The chemical problem at this site on Pseudomonas aeruginosa phosphopantetheine adenylyltransferase is that a greasy helical face, rich in leucine with a methionine and a tyrosine, sits beside charged side chains and exposed backbone. A binder has to cover the grease without leaving polar groups stranded. The candidate here is a 76-residue minibinder with three helices.

Target sequence: MNRVLYPGTFDPITKGHGDLIERASRLFDHVIIAVAASPKKNPLFSLEQRVALAQEVTKHLPNVEVVGFSTLLAHFVKEQKANVFLRGLRAVSDFEYEFQLANMNRQLAPDVESMFLTPSEKYSFISSTLVREIAALGGDISKFVHPAVADALAERFKR

Starting binder: GEEAFYRQAFAESGDAVLERIQAGESLDAIERMLERERREWIRRSGQFPPRRARRRLNRIFAALARFLWEQHVEFQ

Structure prediction before any mutation:
Amino acid sequence: MNRVLYPGTFDPITKGHGDLIERASRLFDHVIIAVAASPKKNPLFSLEQRVALAQEVTKHLPNVEVVGFSTLLAHFVKEQKANVFLRGLRAVSDFEYEFQLANMNRQLAPDVESMFLTPSEKYSFISSTLVREIAALGGDISKFVHPAVADALAERFKR
Amino acid sequence: GEEAFYRQAFAESGDAVLERIQAGESLDAIERMLERERREWIRRSGQFPPRRARRRLNRIFAALARFLWEQHVEFQ
């Protein structure tokens, strides 16, 4: 059974993330969205909120599961019995360095392959950072996120 | 030559990151080590065009820092 793990902070989950997850859900038997607790950074949303939003965004996909984690990724992927890391190649990514980082992941988790999906052109420039910045300035983010995420952002930045 | 220099910087500093992750060092400690390595490799790059070398090394160390954050190294 092919199980893929998609790690990230998802603060918040975007339509770019959703595009990759939906495509992965058609390629793999099971998809795990692994939401990092991120103890060093001050995320906009709590771990619980980020998990709940990701669950809402992906609830139409029966083979997608959302799990929070606070341990080393290489240990967590083994706990989840996943054999593939899902990674998105961004339009501005340094492709040669992505190969080298995949080799470093293989040293930490030798039984897990890294697989890269390119974002669809429509979503190639969307990031959680961009969404947070636009929302904080009162801008319209409805094109970049699921309506539930848009509502959460509006509540977070309400006056 | 120059490309071999950058490959060596990536390989040696990447190995150091992996060793420290496996040793259980904190994210803060490993980030500080990466900053020291970046500065040392920039200093070692004096035989190459300085703007190109700084740009290449900054990109390498940014990639290593991103990898580190993605590992979600636990705080000790």
């Amino acid at each position: 059974m092919n199980r893929v793990l998609y790690p990230g902070t998802f603060d918040p989950i975007t339509k770019g993330h959703g595009d990759l997850i939906e495509r992965a859900s058609r390629l793999f038997d099971h998809v795990i969205i692994a939401v990092a607790a991120s103890p060093k950074k001050n995320p906009l949303f709590s771990l619980e909120q980020r998990v709940a939003l990701a669950q809402e965004v992906t609830k139409h996909l029966p083979n997608v599961e959302v799990v929070g984690f606070s341990t080393l990724l290489a240990h967590f992927v083994k706990e989840q019995k996943a054999n593939v890391f899902l990674r998105g190649l961004r339009a501005v990514s340094d492709f040669e360095y992505e190969f080298q980082l995949a080799n470093m992941n293989r040293q930490l988790a030798p039984d897990v392959e890294s697989m890269f999906l390119t974002p669809s052109e429509k979503y190639s420039f969307i990031s959680s950072t961009l969404v947070r910045e636009i929302a904080a300035l009162g801008g319209d983010i409805s094109k970049f996120v699921h309506p539930a995420v848009a509502d959460a952002l509006a509540e977070r930045f309400k006056r | 030559g120059e490309e071999a220099f950058y490959r060596q910087a990536f390989a040696e500093s990447g190995d150091a990151v992996l060793e420290r992750i496996q040793a259980g060092e904190s994210l803060d400690a490993i980030e500080r080590m990466l900053e020291r390595e970046r500065r040392e490799w920039i200093r070692r790059s004096g035989q190459f065009p300085p703007r190109r070398a700084r740009r290449r090394l900054n990109r390498i160390f940014a990639a290593l820092a991103r990898f580190l954050w993605e590992q979600h190294v636990e705080f000790q």

Every verdict on binding comes from a prediction, and the structures too are computed rather than measured. Each mutant is made from, and compared with, the best design so far, which I'll call the working design.

The predicted binding outlook for L18F is strongly negative. On the binder's first helix, L18 rests against target M104, Q107 and L108, but with phenylalanine there the binder cannot be placed reliably. Both residues are hydrophobic, so the likely trouble is a rigid ring too big for the space. Leucine stays.

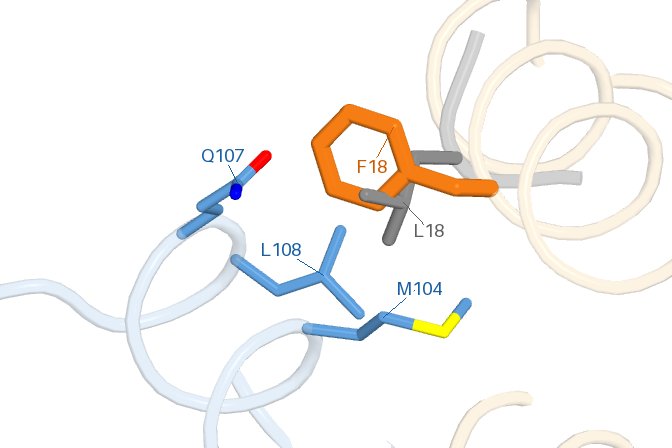
L18F beside target M104, Q107 and L108, with the old side chain gray, the new one orange and target residues blue. Only one of the repeated predictions is pictured each time, with dashes for its possible hydrogen bonds; some don't hold up in repeat predictions, and the text doesn't count them.

The L18V, Q22R, Q71S mutant is built from the starting sequence, and it is predicted to be the stronger binder. V18 keeps leucine's partners with less bulk. One turn along, R22 trades glutamine's contact with target L108 for a hydrogen bond to the Q107 backbone. On the third helix, S71 retains the backbone hydrogen bond to target L73 but gives up N105 and L108. Elsewhere, binder W69 picks up target K40, while binder R66 leaves both a like-charged neighbor, target R87, and a salt bridge to E98. No single swap can take the credit, and all three enter the working design.

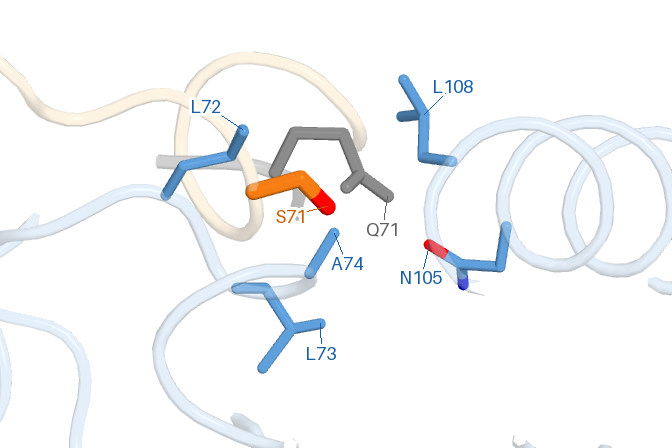
Q71S among target L72, L73, A74, N105 and L108.

So here's the deal with I21Y, E31W and Q76Y: the mutant is expected to bind far worse. Binder I21 had touched target L72 and L108, E31 on the second helix had a salt bridge to target K40, and Q76 in the tail had no regular partner. No dependable complex emerges afterward. Crowding or the lost charge could contribute, but this mutant cannot separate them, and it is dropped.

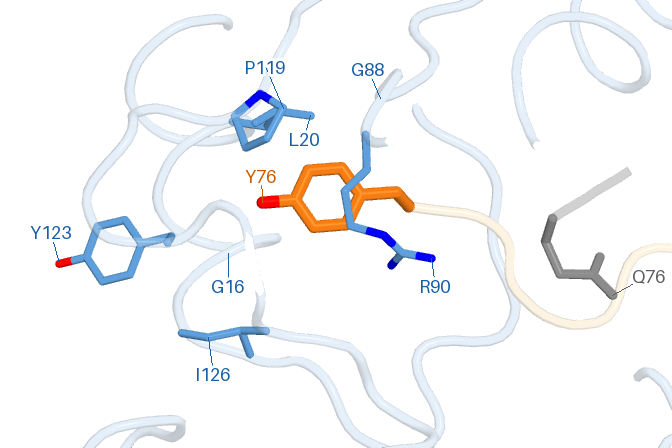
Q76Y near target G16, L20, R90, Y123 and I126, with the old binder overlaid on the new pose.

After D15Y, the binder is predicted to hold on much more loosely. D15, on the first helix, only grazes target Q107, and tyrosine finds no lasting partner. Binder V18 loses Q107 as R22 settles against it, binder R59 gains a hydrogen bond to target S93, and binder R66 approaches target R87. These small changes don't explain so large a drop. Aspartate is kept.

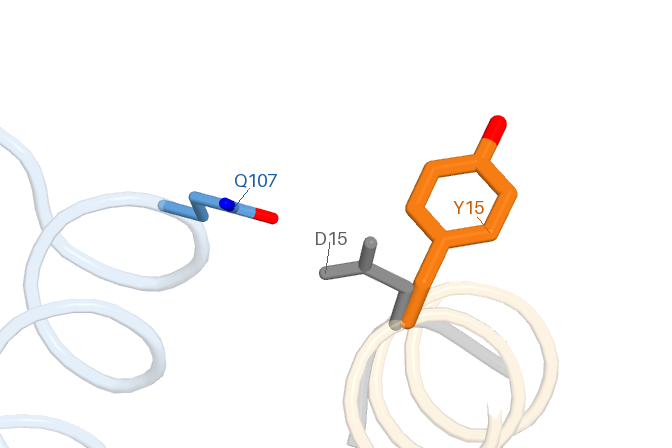
D15Y next to target Q107.

The computed effect of G14W, R59M and F75V on binding is severely detrimental. G14 on the first helix had just brushed target M104, R59 on the third had paired with target D94 and lain against Y97, and F75 in the tail had no consistent contact. The mutant has no trustworthy placement. Tryptophan in a glycine-sized gap is a plausible culprit, though it isn't tested alone. None of these carries forward.

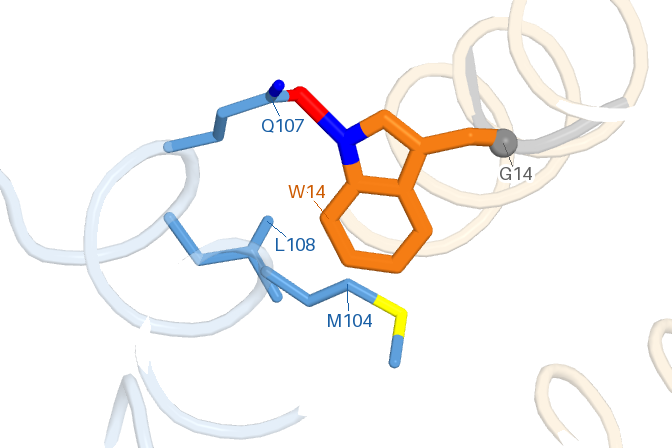
G14W near target M104, Q107 and L108, with the old binder overlaid on the new pose.

For W69Y, the predicted outlook is neutral. Either ring at this third-helix position lies against target K40 and K41, suggesting that the smaller aromatic covers the lysines' hydrocarbon stems well enough. New contacts elsewhere, including a salt bridge from binder R7 to target E96, bring no clear benefit. The working design keeps tryptophan.

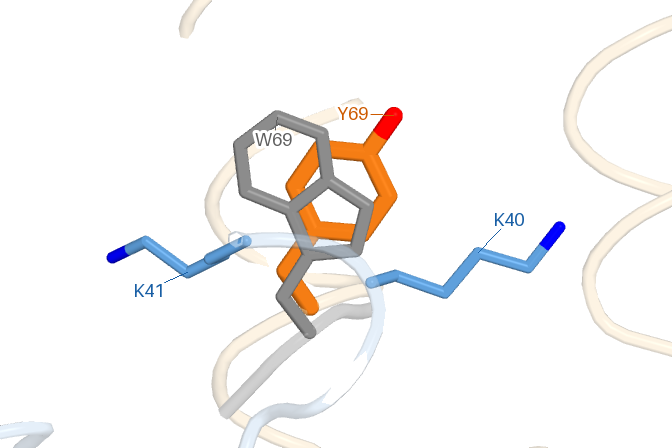
W69Y beside target K40 and K41.

Built from the working design, the V18I, S71Q, Q76D mutant is probably the weaker binder in the predictions. I18 holds target M104 and L108 but loses Q107. Q71 recovers target N105 and L108, and D76 makes hydrogen bonds with target H17, S128 and T129. However, the binder shifts: its L27 and D28 leave target K40, its W69 leaves K41, and its R66 regains E98 while nearing R87 and R90. The added hydrogen bonds may not repay that rearrangement, and the swaps are set aside.

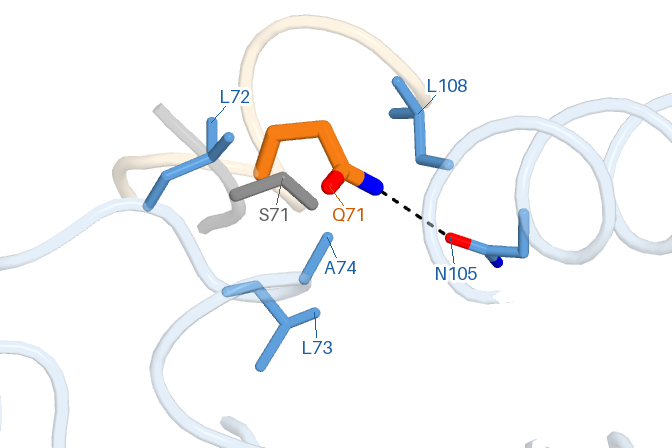
S71Q among target L72, L73, A74, N105 and L108.

Here's the deal with Q76Y alone: modelled binding is far worse. The terminal glutamine had no stable partner, and tyrosine merely skims target K40. Binder R7 gains target E96, but binder I21, L27 and R59 lose their packing against L72, K40 and Y97, respectively. A seemingly free tail residue can apparently disturb distant contacts, though how is unclear. Glutamine remains.

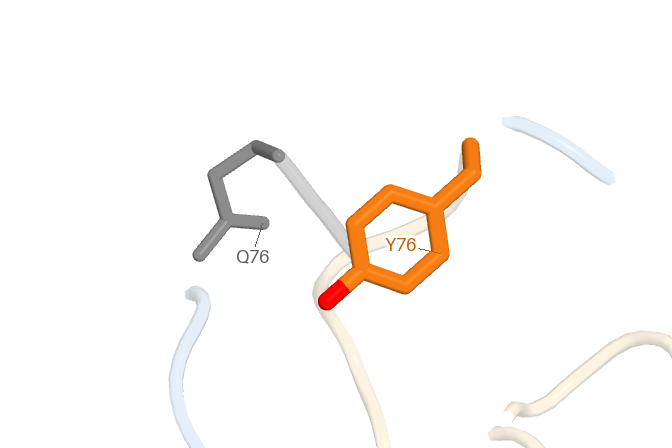
Q76Y with the old binder overlaid on the new pose and no target residue close enough to draw.

After V73G, the binder is predicted to bind tighter. V73, in the loop after the third helix, had no persistent contact, whereas G73 hydrogen-bonds through its backbone to target S38. Glycine can adopt backbone angles that valine resists, which may let the loop draw closer. The pose shifts, separating binder I21 from target L72 and binder W69 from K40 and K41. Binder R66 now pairs with target E98, close to R87 and R90. This swap joins the working design.

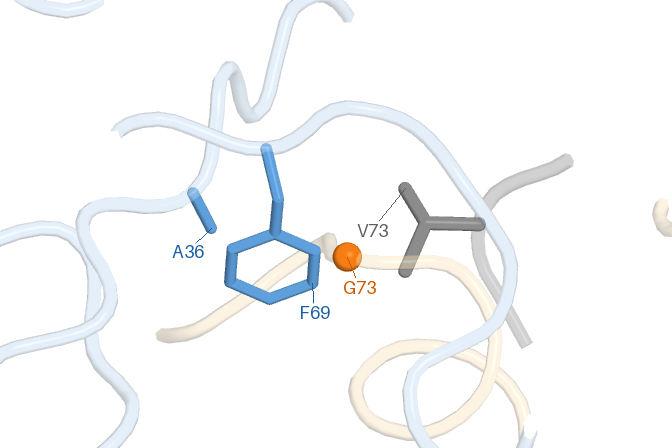
V73G near target A36 and F69, with the old binder overlaid on the new pose.

The effect of F10L on predicted binding is probably detrimental. From the first helix, F10 spans target Y97, Q100 and L101, while leucine reaches only Q100. The ring's breadth seems to be what covers the two hydrophobic residues, so phenylalanine stays.

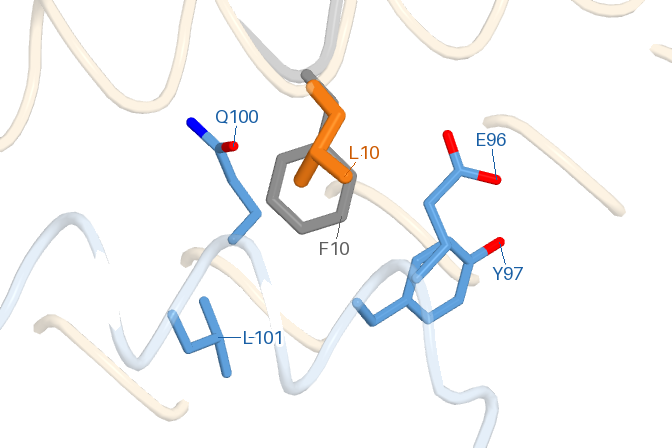
F10L beside target E96, Y97, Q100 and L101.

For R22S, the computed outlook is sharply negative. R22 had lain along target Q107 and bonded to its backbone, and with serine no convincing bound arrangement appears. Since the original glutamine also reached the target, my reading is that serine is too short. Arginine is retained.

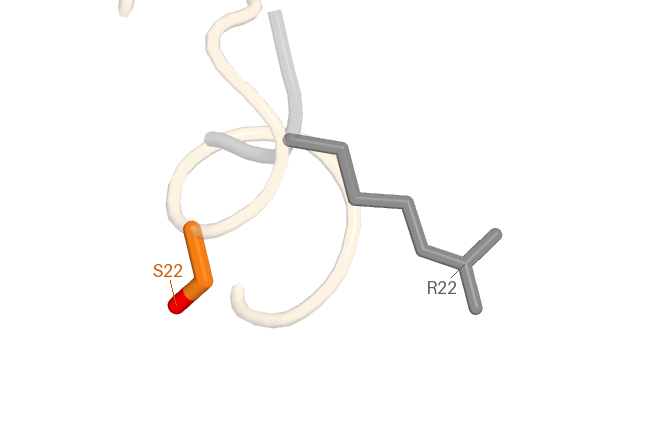
R22S with the old binder overlaid on the new pose and no target residue near enough to show.

The H72F mutant, made from the working design, comes out as the stronger predicted binder. At the end of the third helix, both histidine and phenylalanine sit against target L72. The partner is unchanged, but a nonpolar ring plausibly suits leucine better than a polar imidazole does. Binder R66 also moves away from target R90, perhaps easing repulsion. The swap is carried forward.

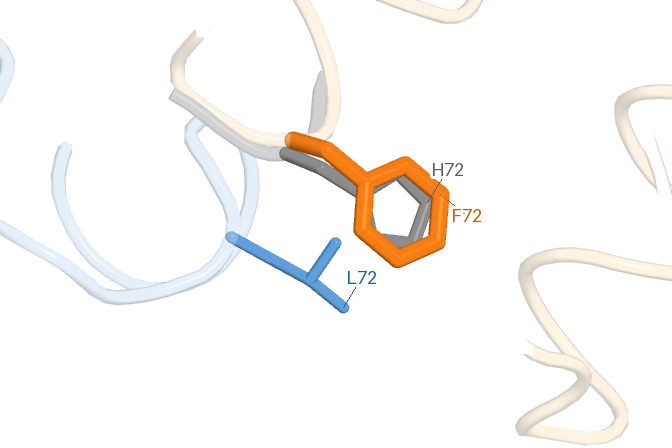
Binder H72F next to target L72.

Here's how it goes for V18N, R59M and Q76E: predicted binding is worse. N18 still touches target M104 and L108 and adds hydrogen bonds to Q107 and the M104 backbone, but taking an amide out of water has a cost. M59 keeps target Y97 and forfeits the D94 salt bridge. E76, like glutamine, scarcely reaches target T9 and K41, and binder F75 loses its backbone bond to K41. The blame can't be divided, and all three swaps are discarded.

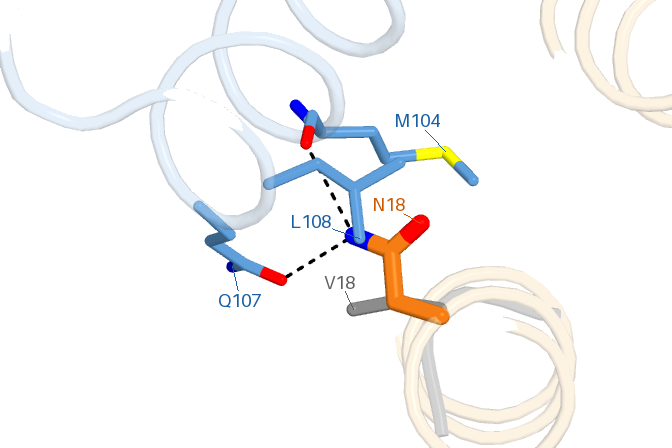
V18N beside target M104, Q107 and L108.

After E74V, the binder is expected to bind more loosely. In the tail, E74 lies against target S38 and K40 and hydrogen-bonds to the K40 backbone, while valine touches only K41. Binder I21 regains target L72, and binder R66 nears R90 again. Losing the polar anchor is a reasonable explanation, and glutamate stays.

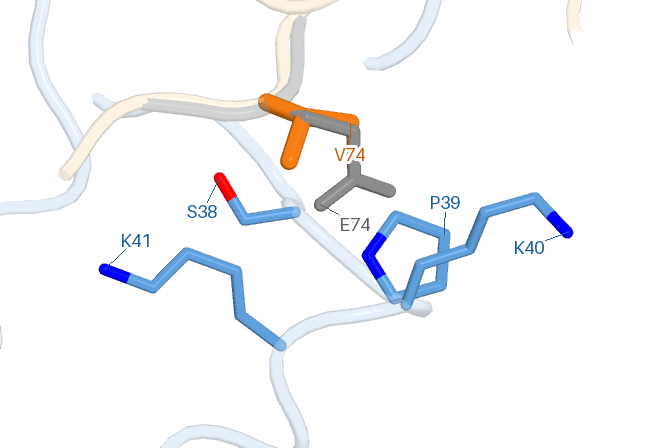
E74V alongside target S38, P39, K40 and K41.

The best design overall carries L18V, Q22R, Q71S, H72F and V73G. It is predicted to bind far better than the start, with a confidently modelled interface.

Final binder: GEEAFYRQAFAESGDAVVERIRAGESLDAIERMLERERREWIRRSGQFPPRRARRRLNRIFAALARFLWESFGEFQ

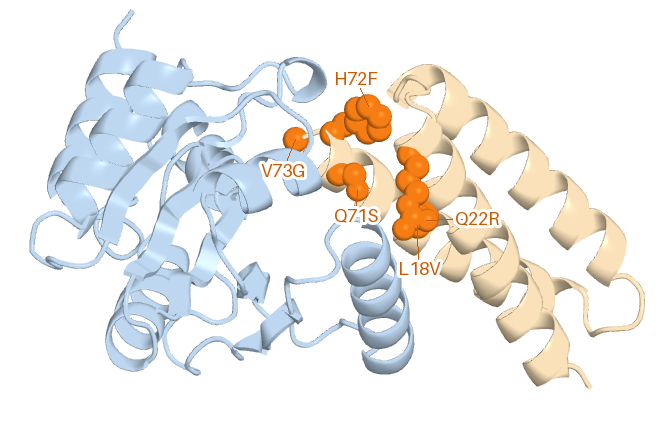
The final complex, with the target pale blue, the binder pale orange and side chains that differ from the start as orange spheres.

So what does this target want? The predictions favor well-fitted hydrophobic cover for its Y97, L101, M104 and L108, supplied by binder F10, V17, V18, I21, I60, A63, L64 and F67. Binder position 10 probably needs its ring, and 18 suits a modest aliphatic side chain. Around that patch, the favored design bonds R22 to the target Q107 backbone and pairs D28, R59 and E70 with target K40, D94 and R87.

Where the third helix ends, the predictions favor phenylalanine at binder position 72 against target L72, glycine at 73 for backbone bonding to S38, and glutamate at 74 by K40. On either side, binder S71 bonds to the target L73 backbone and binder F75 covers target P7, G8, T9 and A36. They disfavor phenylalanine at binder position 18, serine at 22, valine at 74, and tyrosine at 15 or 76, even though those two positions hardly touch the target.